Swapping nanobody residues against a bacterial TNT domain-containing protein

The nanobody covers a surface of loops and strands on a bacterial TNT domain-containing protein, where aromatic rings and prolines lie among polar side chains and exposed backbone. All structures and binding outcomes here are computational estimates, and none has been measured.

Target sequence: MKLPVGTLVDRYGYPGGTFVSPVGTPYPMRALPPGSNQKPYTIYKVLKPIDNVAASKIMPWFGEIGLGIQYELPKSVKSYIEAEHLEEVKIGNVKN

Starting nanobody: QVQLVESGGGLVQAGGSLRLSCAASGITFSLAGMAWYRQDPGKQRALVARIDDKGITNYDDSVKGRFTISRDNAKNTVHLQMNSLKPEDTAVYYCNALDYDDIDQYWGQGTQVTVSS

Predicted complex (target, then binder):
Amino acid sequence: MKLPVGTLVDRYGYPGGTFVSPVGTPYPMRALPPGSNQKPYTIYKVLKPIDNVAASKIMPWFGEIGLGIQYELPKSVKSYIEAEHLEEVKIGNVKN
Amino acid sequence: QVQLVESGGGLVQAGGSLRLSCAASGITFSLAGMAWYRQDPGKQRALVARIDDKGITNYDDSVKGRFTISRDNAKNTVHLQMNSLKPEDTAVYYCNALDYDDIDQYWGQGTQVTVSS
């Protein structure tokens, strides 16, 4: 699929990763390892369309319900920032 | 550097069994989530089975009762025991890891499983 311009996504973790979710996805729906919400939380905005994104429903894992959406990017978030396809949205250290 | 190396794929007759193995390095294996996916040509990878850091498993409905995922934290390996194989199980099978340290997922190169009727 394609992520269109203006799409907001977020991630717990670091820009070297390739997985993001729709902004505001509730934490239990991400089915991440315990303590993942102690890692950096960052929101990104799509500035140029990102093609070949794999979208899937997150299955239950780590005792969490899942059922959120994950996007696997063809390249890292850092690569897309450098190519000006993504920009970090600086709204303070707000997280859920 | 993270590496996931699958093995154990091949050609088998319907009703047969295969055991897939995945050797992991470069991750904190005991805290990682491990999974097997499979992919038909021209489609997205689909989850087959997953196992969390505590050994709790989940399976796609199409494989329940036939496939068993397991992990060996001492050897940094995850396995998929595939019994009662059907032609529709034919696919490339990928090992997947969600590493706790960087909260990212990694993929192996895949191993072909072909089930003949």
């Amino acid at each position: 699929m394609k992520l269109p311009v203006g799409t907001l996504v977020d991630r717990y973790g670091y820009p070297g990763g390739t997985f993001v979710s729709p902004v505001g996805t509730p934490y239990p729906m991400r089915a991440l390892p315990p303590g993942s919400n102690q890692k950096p939380y960052t929101i990104y905005k799509v500035l140029k369309p990102i093609d070949n994104v794999a979208a899937s429903k997150i299955m239950p894992w780590f005792g969490e319900i899942g059922l959120g959406i994950q996007y696997e990017l063809p390249k890292s978030v850092k690569s897309y920032i450098e190519a000006e396809h993504l920009e970090e949205v600086k709204i303070g250290n707000v997280k859920n | 550097q993270v590496q996931l190396v699958e093995s154990g794929g091949g050609l088998v007759q319907a009703g047969g069994s295969l055991r897939l193995s995945c050797a992991a390095s470069g991750i904190t294996f005991s805290l990682a989530g491990m999974a097997w996916y499979r992919q038909d040509p021209g489609k997205q990878r689909a989850l087959v089975a997953r196992i969390d850091d505590k050994g709790i498993t989940n399976y796609d409905d199409s494989v329940k009762g036939r496939f068993t995922i397991s992990r060996d934290n001492a050897k940094n390996t995850v396995h998929l025991q595939m019994n009662s194989l059907k032609p529709e199980d034919t696919a490339v099978y990928y090992c997947n890891a969600l590493d706790y340290d960087d909260i990212d997922q990694y993929w192996g190169q895949g191993t072909q499983v072909t089930v003949s009727s």

Residues are numbered sequentially along each chain, not by an antibody scheme. Each variant is made from the baseline, the best design so far.

Binder I51 in CDR2 grazes target W61, while I103 in CDR3 rests against target Y12, G13, L32, S36 and K39. Is I51->R/I103->L predicted to bind tighter or looser? Looser. No reliable pose emerges, and neither swap can be blamed alone.

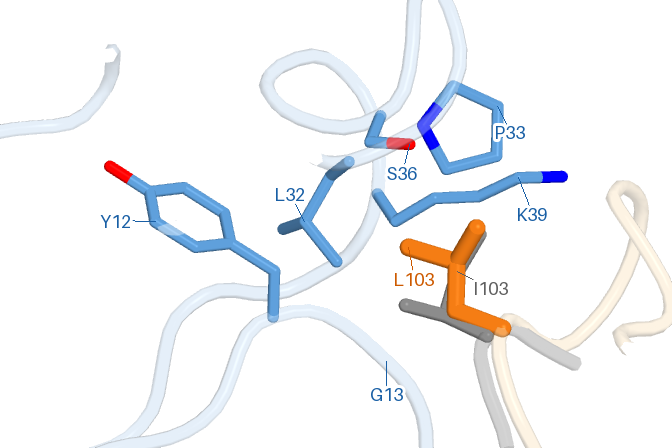
I103->L near target Y12, L32 and K39, with the old side chain gray, the new one orange and target residues blue. Dashes in these pictures mark polar contacts in a single prediction; the text goes by what most predictions agree on, which may be fewer bonds.

Binder G33 in CDR1 brushes target W61 and F62, and Y100 in CDR3 lies against target P33 and K39. Any predicted benefit from G33->Q/Y100->Q? None, it's a liability. The complex is uncertain, perhaps through crowding at the former glycine or loss of the ring.

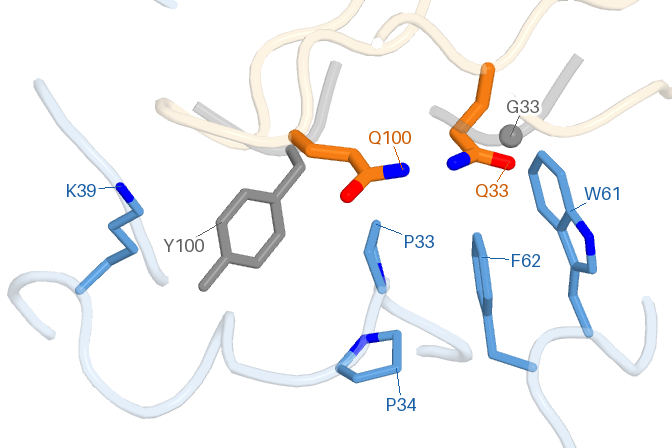
G33->Q/Y100->Q near target P33, K39, W61 and F62.

Binder D104 in CDR3 touches target G17 and hydrogen-bonds to the backbone of target T18. Does D104->R send predicted binding up, down or nowhere? Down. The binder has no dependable placement, and arginine may be too long to fit here.

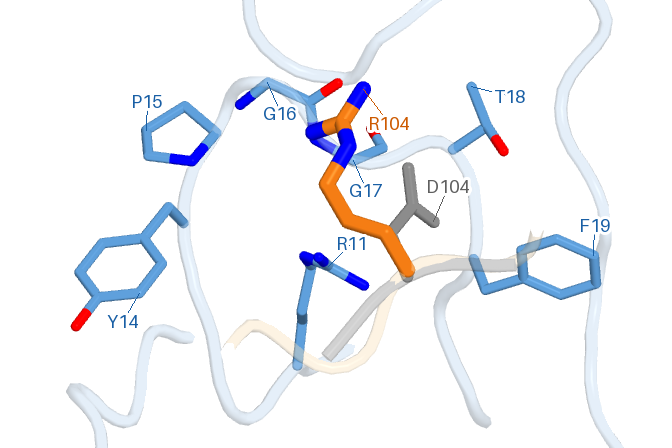
D104->R laid onto the earlier pose, near target G17 and T18.

Binder N58 in CDR2 skims target P60, and L98 in CDR3 nestles against target P33, W61 and F62. Is N58->K/L98->I tighter or looser in prediction? Looser, with no convincing pose. Either the added charge or the shifted branching could be responsible.

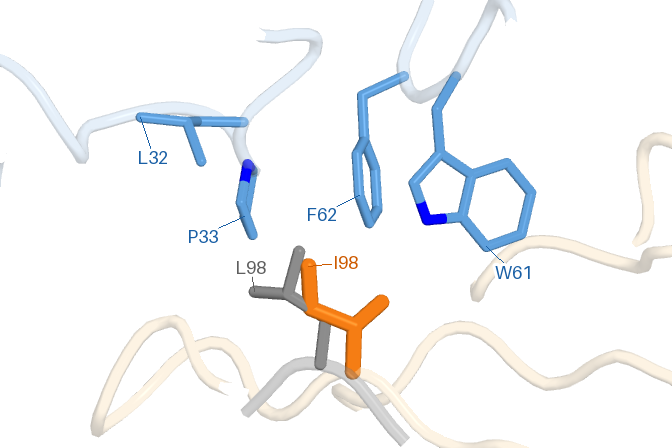
L98->I near target P33, W61 and F62.

Does D104->L, replacing the binder aspartate beside target G17 and T18, bring any benefit? No, a predicted loss. The pose is unresolved, plausibly because a leucine side chain cannot hydrogen-bond to the target backbone.

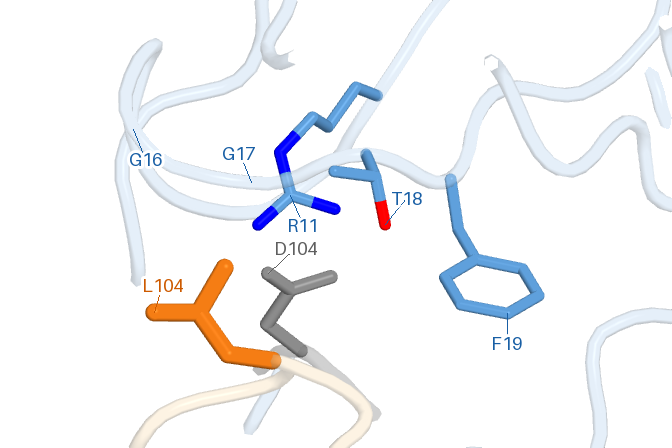
D104->L laid onto the earlier pose, near target G17 and T18.

Binder D53 in CDR2 leans on target F62. Up, down or flat for D53->R? Predicted binding goes down. Arginine can pair well with aromatic rings, and without a trustworthy pose the contacts offer no explanation.

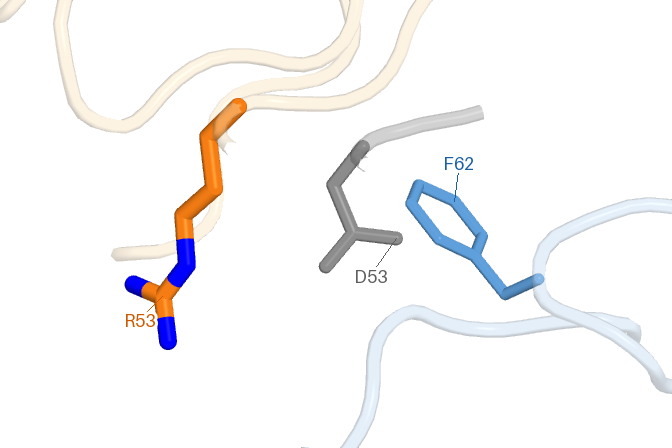
D53->R beside target F62.

Binder Q105 in CDR3 lies against target F19 and hydrogen-bonds to target Q70. Is Q105->P expected to bind tighter or looser? Looser. No clear pose forms, possibly because proline removes the amide and restricts the loop's backbone.

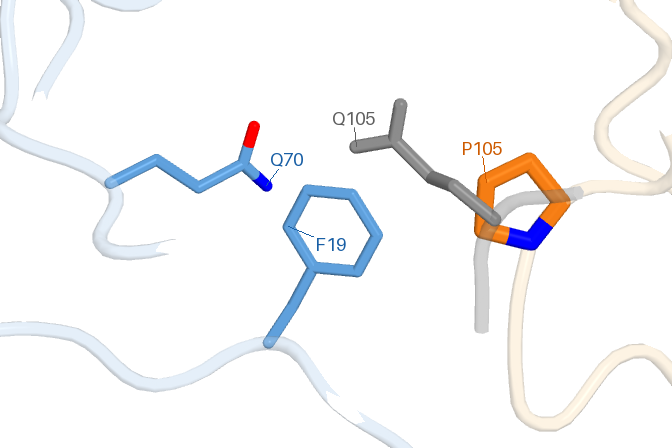
Q105->P near target F19 and Q70.

Is anything gained from G33->E, where the binder's glycine only just reaches target W61 and F62? No, predicted binding suffers and the placement is uncertain. Together with the earlier glutamine variant, this suggests little room for a long polar side chain.

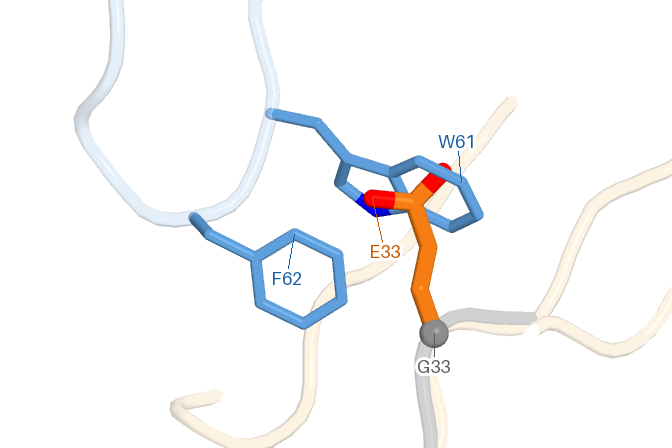
G33->E laid onto the earlier pose, near target W61 and F62.

Which way does binding move with D104->N, at the binder's contact with target G17 and the T18 backbone? Up, by a large predicted margin, and this becomes the baseline. N104 keeps those contacts and adds a hydrogen bond to the T18 side chain. Binder Y100 also reaches target G35, while binder R50 loses its bond to the target P60 backbone. Since arginine and leucine fare poorly, shedding the negative charge seems insufficient. The likely advantage is an amide of aspartate's size that both donates and accepts hydrogen bonds.

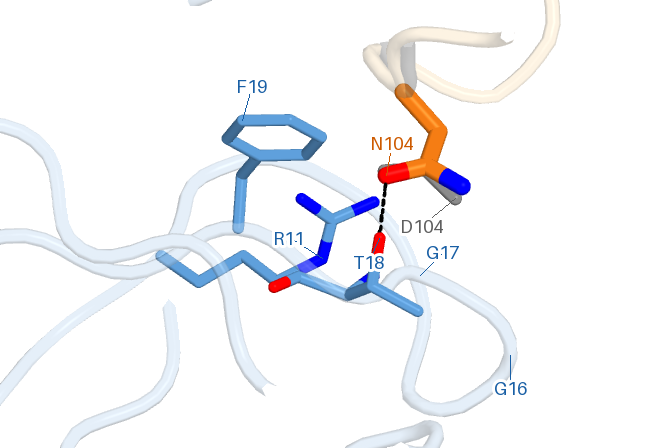
D104->N near target G17 and T18.

Binder R50 in CDR2 lies along target M59 and W61 and bonds to the M59 backbone, while N104 engages target G17 and T18. Is R50->D/N104->Q tighter or looser? Far looser in prediction, with no credible pose. The charge reversal, the longer amide or both may be at fault.

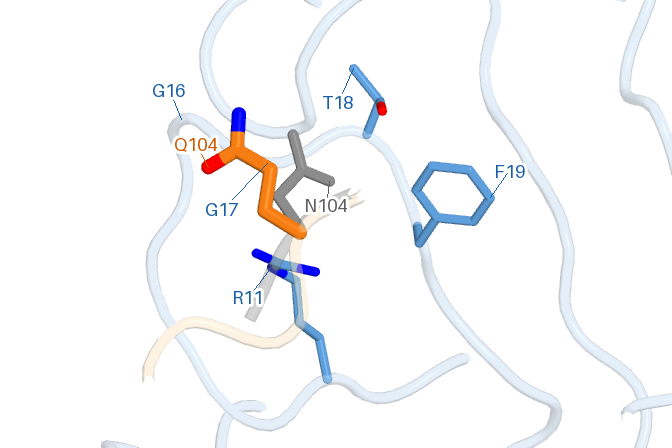
N104->Q laid onto the earlier pose, near target G17 and T18.

Binder L31 in CDR1 grazes target P33 and F62, and I103 sits among target Y12, G13, L32, S36 and K39. Any benefit from L31->R/I103->V? Yes, a predicted benefit, and both swaps join the baseline. R31 makes no lasting target contact. V103 keeps the backbone hydrogen bond to target R11 and still touches L32, S36 and K39.

Elsewhere, binder Q44 and R50 gain bonds to the backbone of target A55 and P60, respectively, and binder D52 moves from target F62 to W61. Bonds from binder R50 to target M59 and from binder I51 to target W61 are lost. The interface may be settling differently, but neither swap can take sole credit.

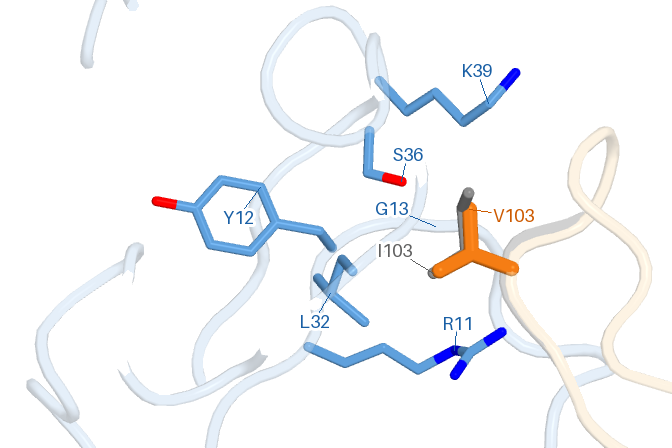
I103->V near target R11, L32, S36 and K39.

Binder I51 has only a glancing contact with target W61. Up, down or flat for I51->N? Down, in prediction. Asparagine touches W61 just as lightly, so the contacts do not explain the drop.

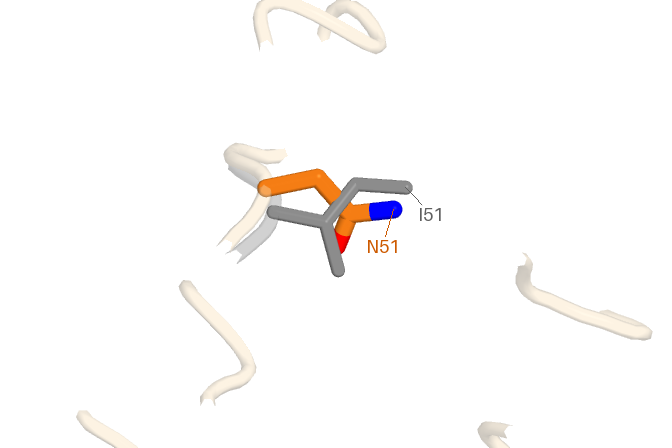
I51->N, with no target residue close enough to be drawn.

Binder R50 now bonds to the target P60 backbone and rests on W61, while binder Q105 meets target F19 and Q70. Is R50->V/Q105->Y predicted to be tighter or looser? Much looser, and the pose is unreliable. Valine has no side-chain hydrogen bond to offer and tyrosine may be too bulky, but their effects cannot be separated.

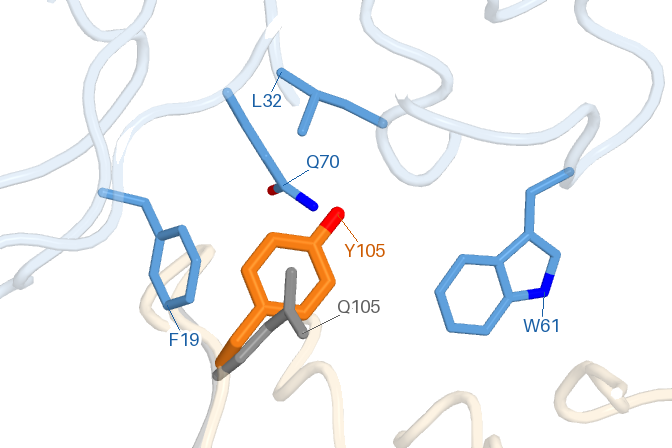
Q105->Y near target F19, W61 and Q70.

Binder L98 contacts target P33, W61 and F62, and Q105 contacts target F19 and Q70. Does L98->W/Q105->F help? No, it's a large predicted liability. No convincing complex forms, perhaps because the rings overfill the space or the bond to Q70 is forfeited.

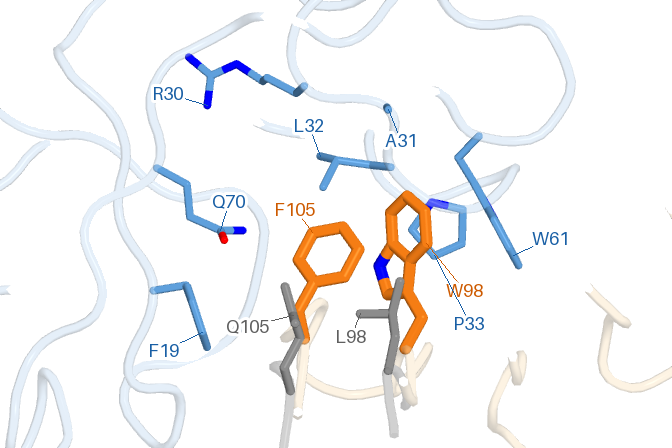
L98->W/Q105->F near target F19, P33, W61 and Q70.

Binder Y100 now rests on target P33 and F62. Does Y100->F move predicted binding up, down or not at all? Sharply down. F100 keeps those contacts and adds target P34, while binder D52 shifts from target W61 to F62. The hydroxyl appears to matter, though the contacts do not show why.

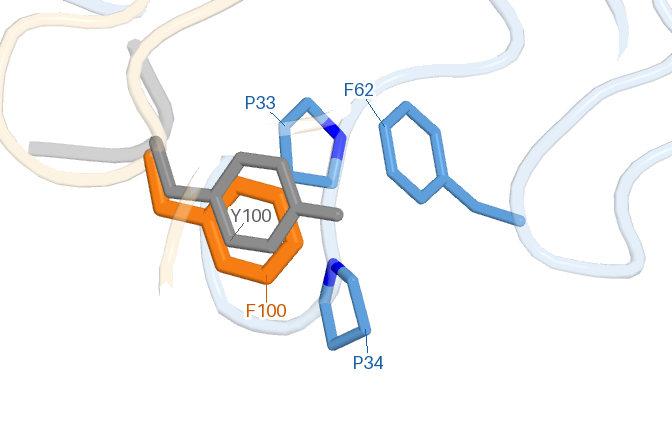
Y100->F near target P33, P34 and F62.

Binder R50 holds the target P60 backbone and lies against W61, which binder I51 scarcely reaches. Is R50->N/I51->N tighter or looser? Tighter in prediction, and both swaps are kept. N50 preserves arginine's contacts, and the N51 backbone hydrogen-bonds to target W61. Binder A35 gains contact with W61, and binder N58 bonds to the P60 backbone. Binder D52 trades target W61 for F62, and V103 leaves target S36. Because I51->N alone is unfavorable, R50->N makes the difference in this pairing, perhaps by letting the target loop come closer. Whether it would help without N51 is untested.

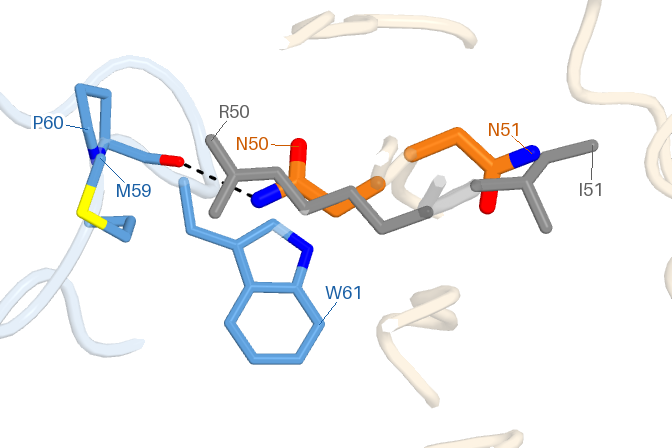
R50->N/I51->N near target M59, P60 and W61.

The best design overall carries L31->R/R50->N/I51->N/I103->V/D104->N. Its interface is modelled with confidence, and it is predicted to bind far better than the start.

Final nanobody: QVQLVESGGGLVQAGGSLRLSCAASGITFSRAGMAWYRQDPGKQRALVANNDDKGITNYDDSVKGRFTISRDNAKNTVHLQMNSLKPEDTAVYYCNALDYDDVNQYWGQGTQVTVSS

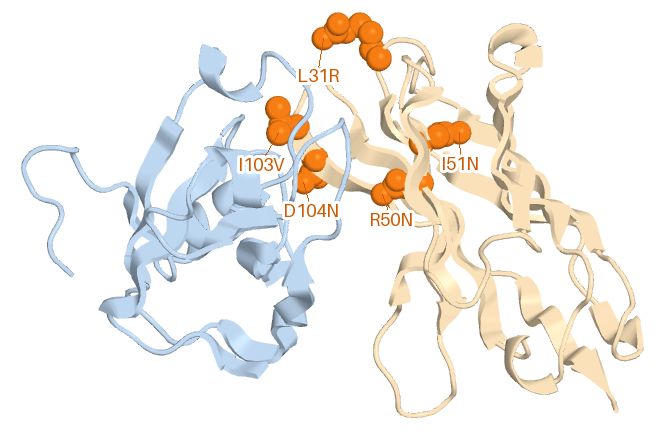
The whole final complex, with the target pale blue, the binder pale orange and side chains that differ from the start as orange spheres.

What does this target want from a binder? In CDR3, the predictions most clearly favor a short amide at 104, bonding to target T18. They also favor keeping leucine at 98 against target P33, W61 and F62, tyrosine with its hydroxyl at 100, and glutamine at 105 beside target F19 and Q70. Valine suits 103 when accompanied by R31, and the backbone of binder residues 101 to 103 bonds to target K39 and R11. In CDR2, they favor paired asparagines at 50 and 51 against target P60 and W61.

The predictions discourage long polar side chains at binder position 33, arginine at 53, arginine or leucine at 104, proline at 105, phenylalanine at 100, and N51 with R50 still in place. Aromatic rings at 98 and 105 also look unpromising, though they appear only in combined swaps.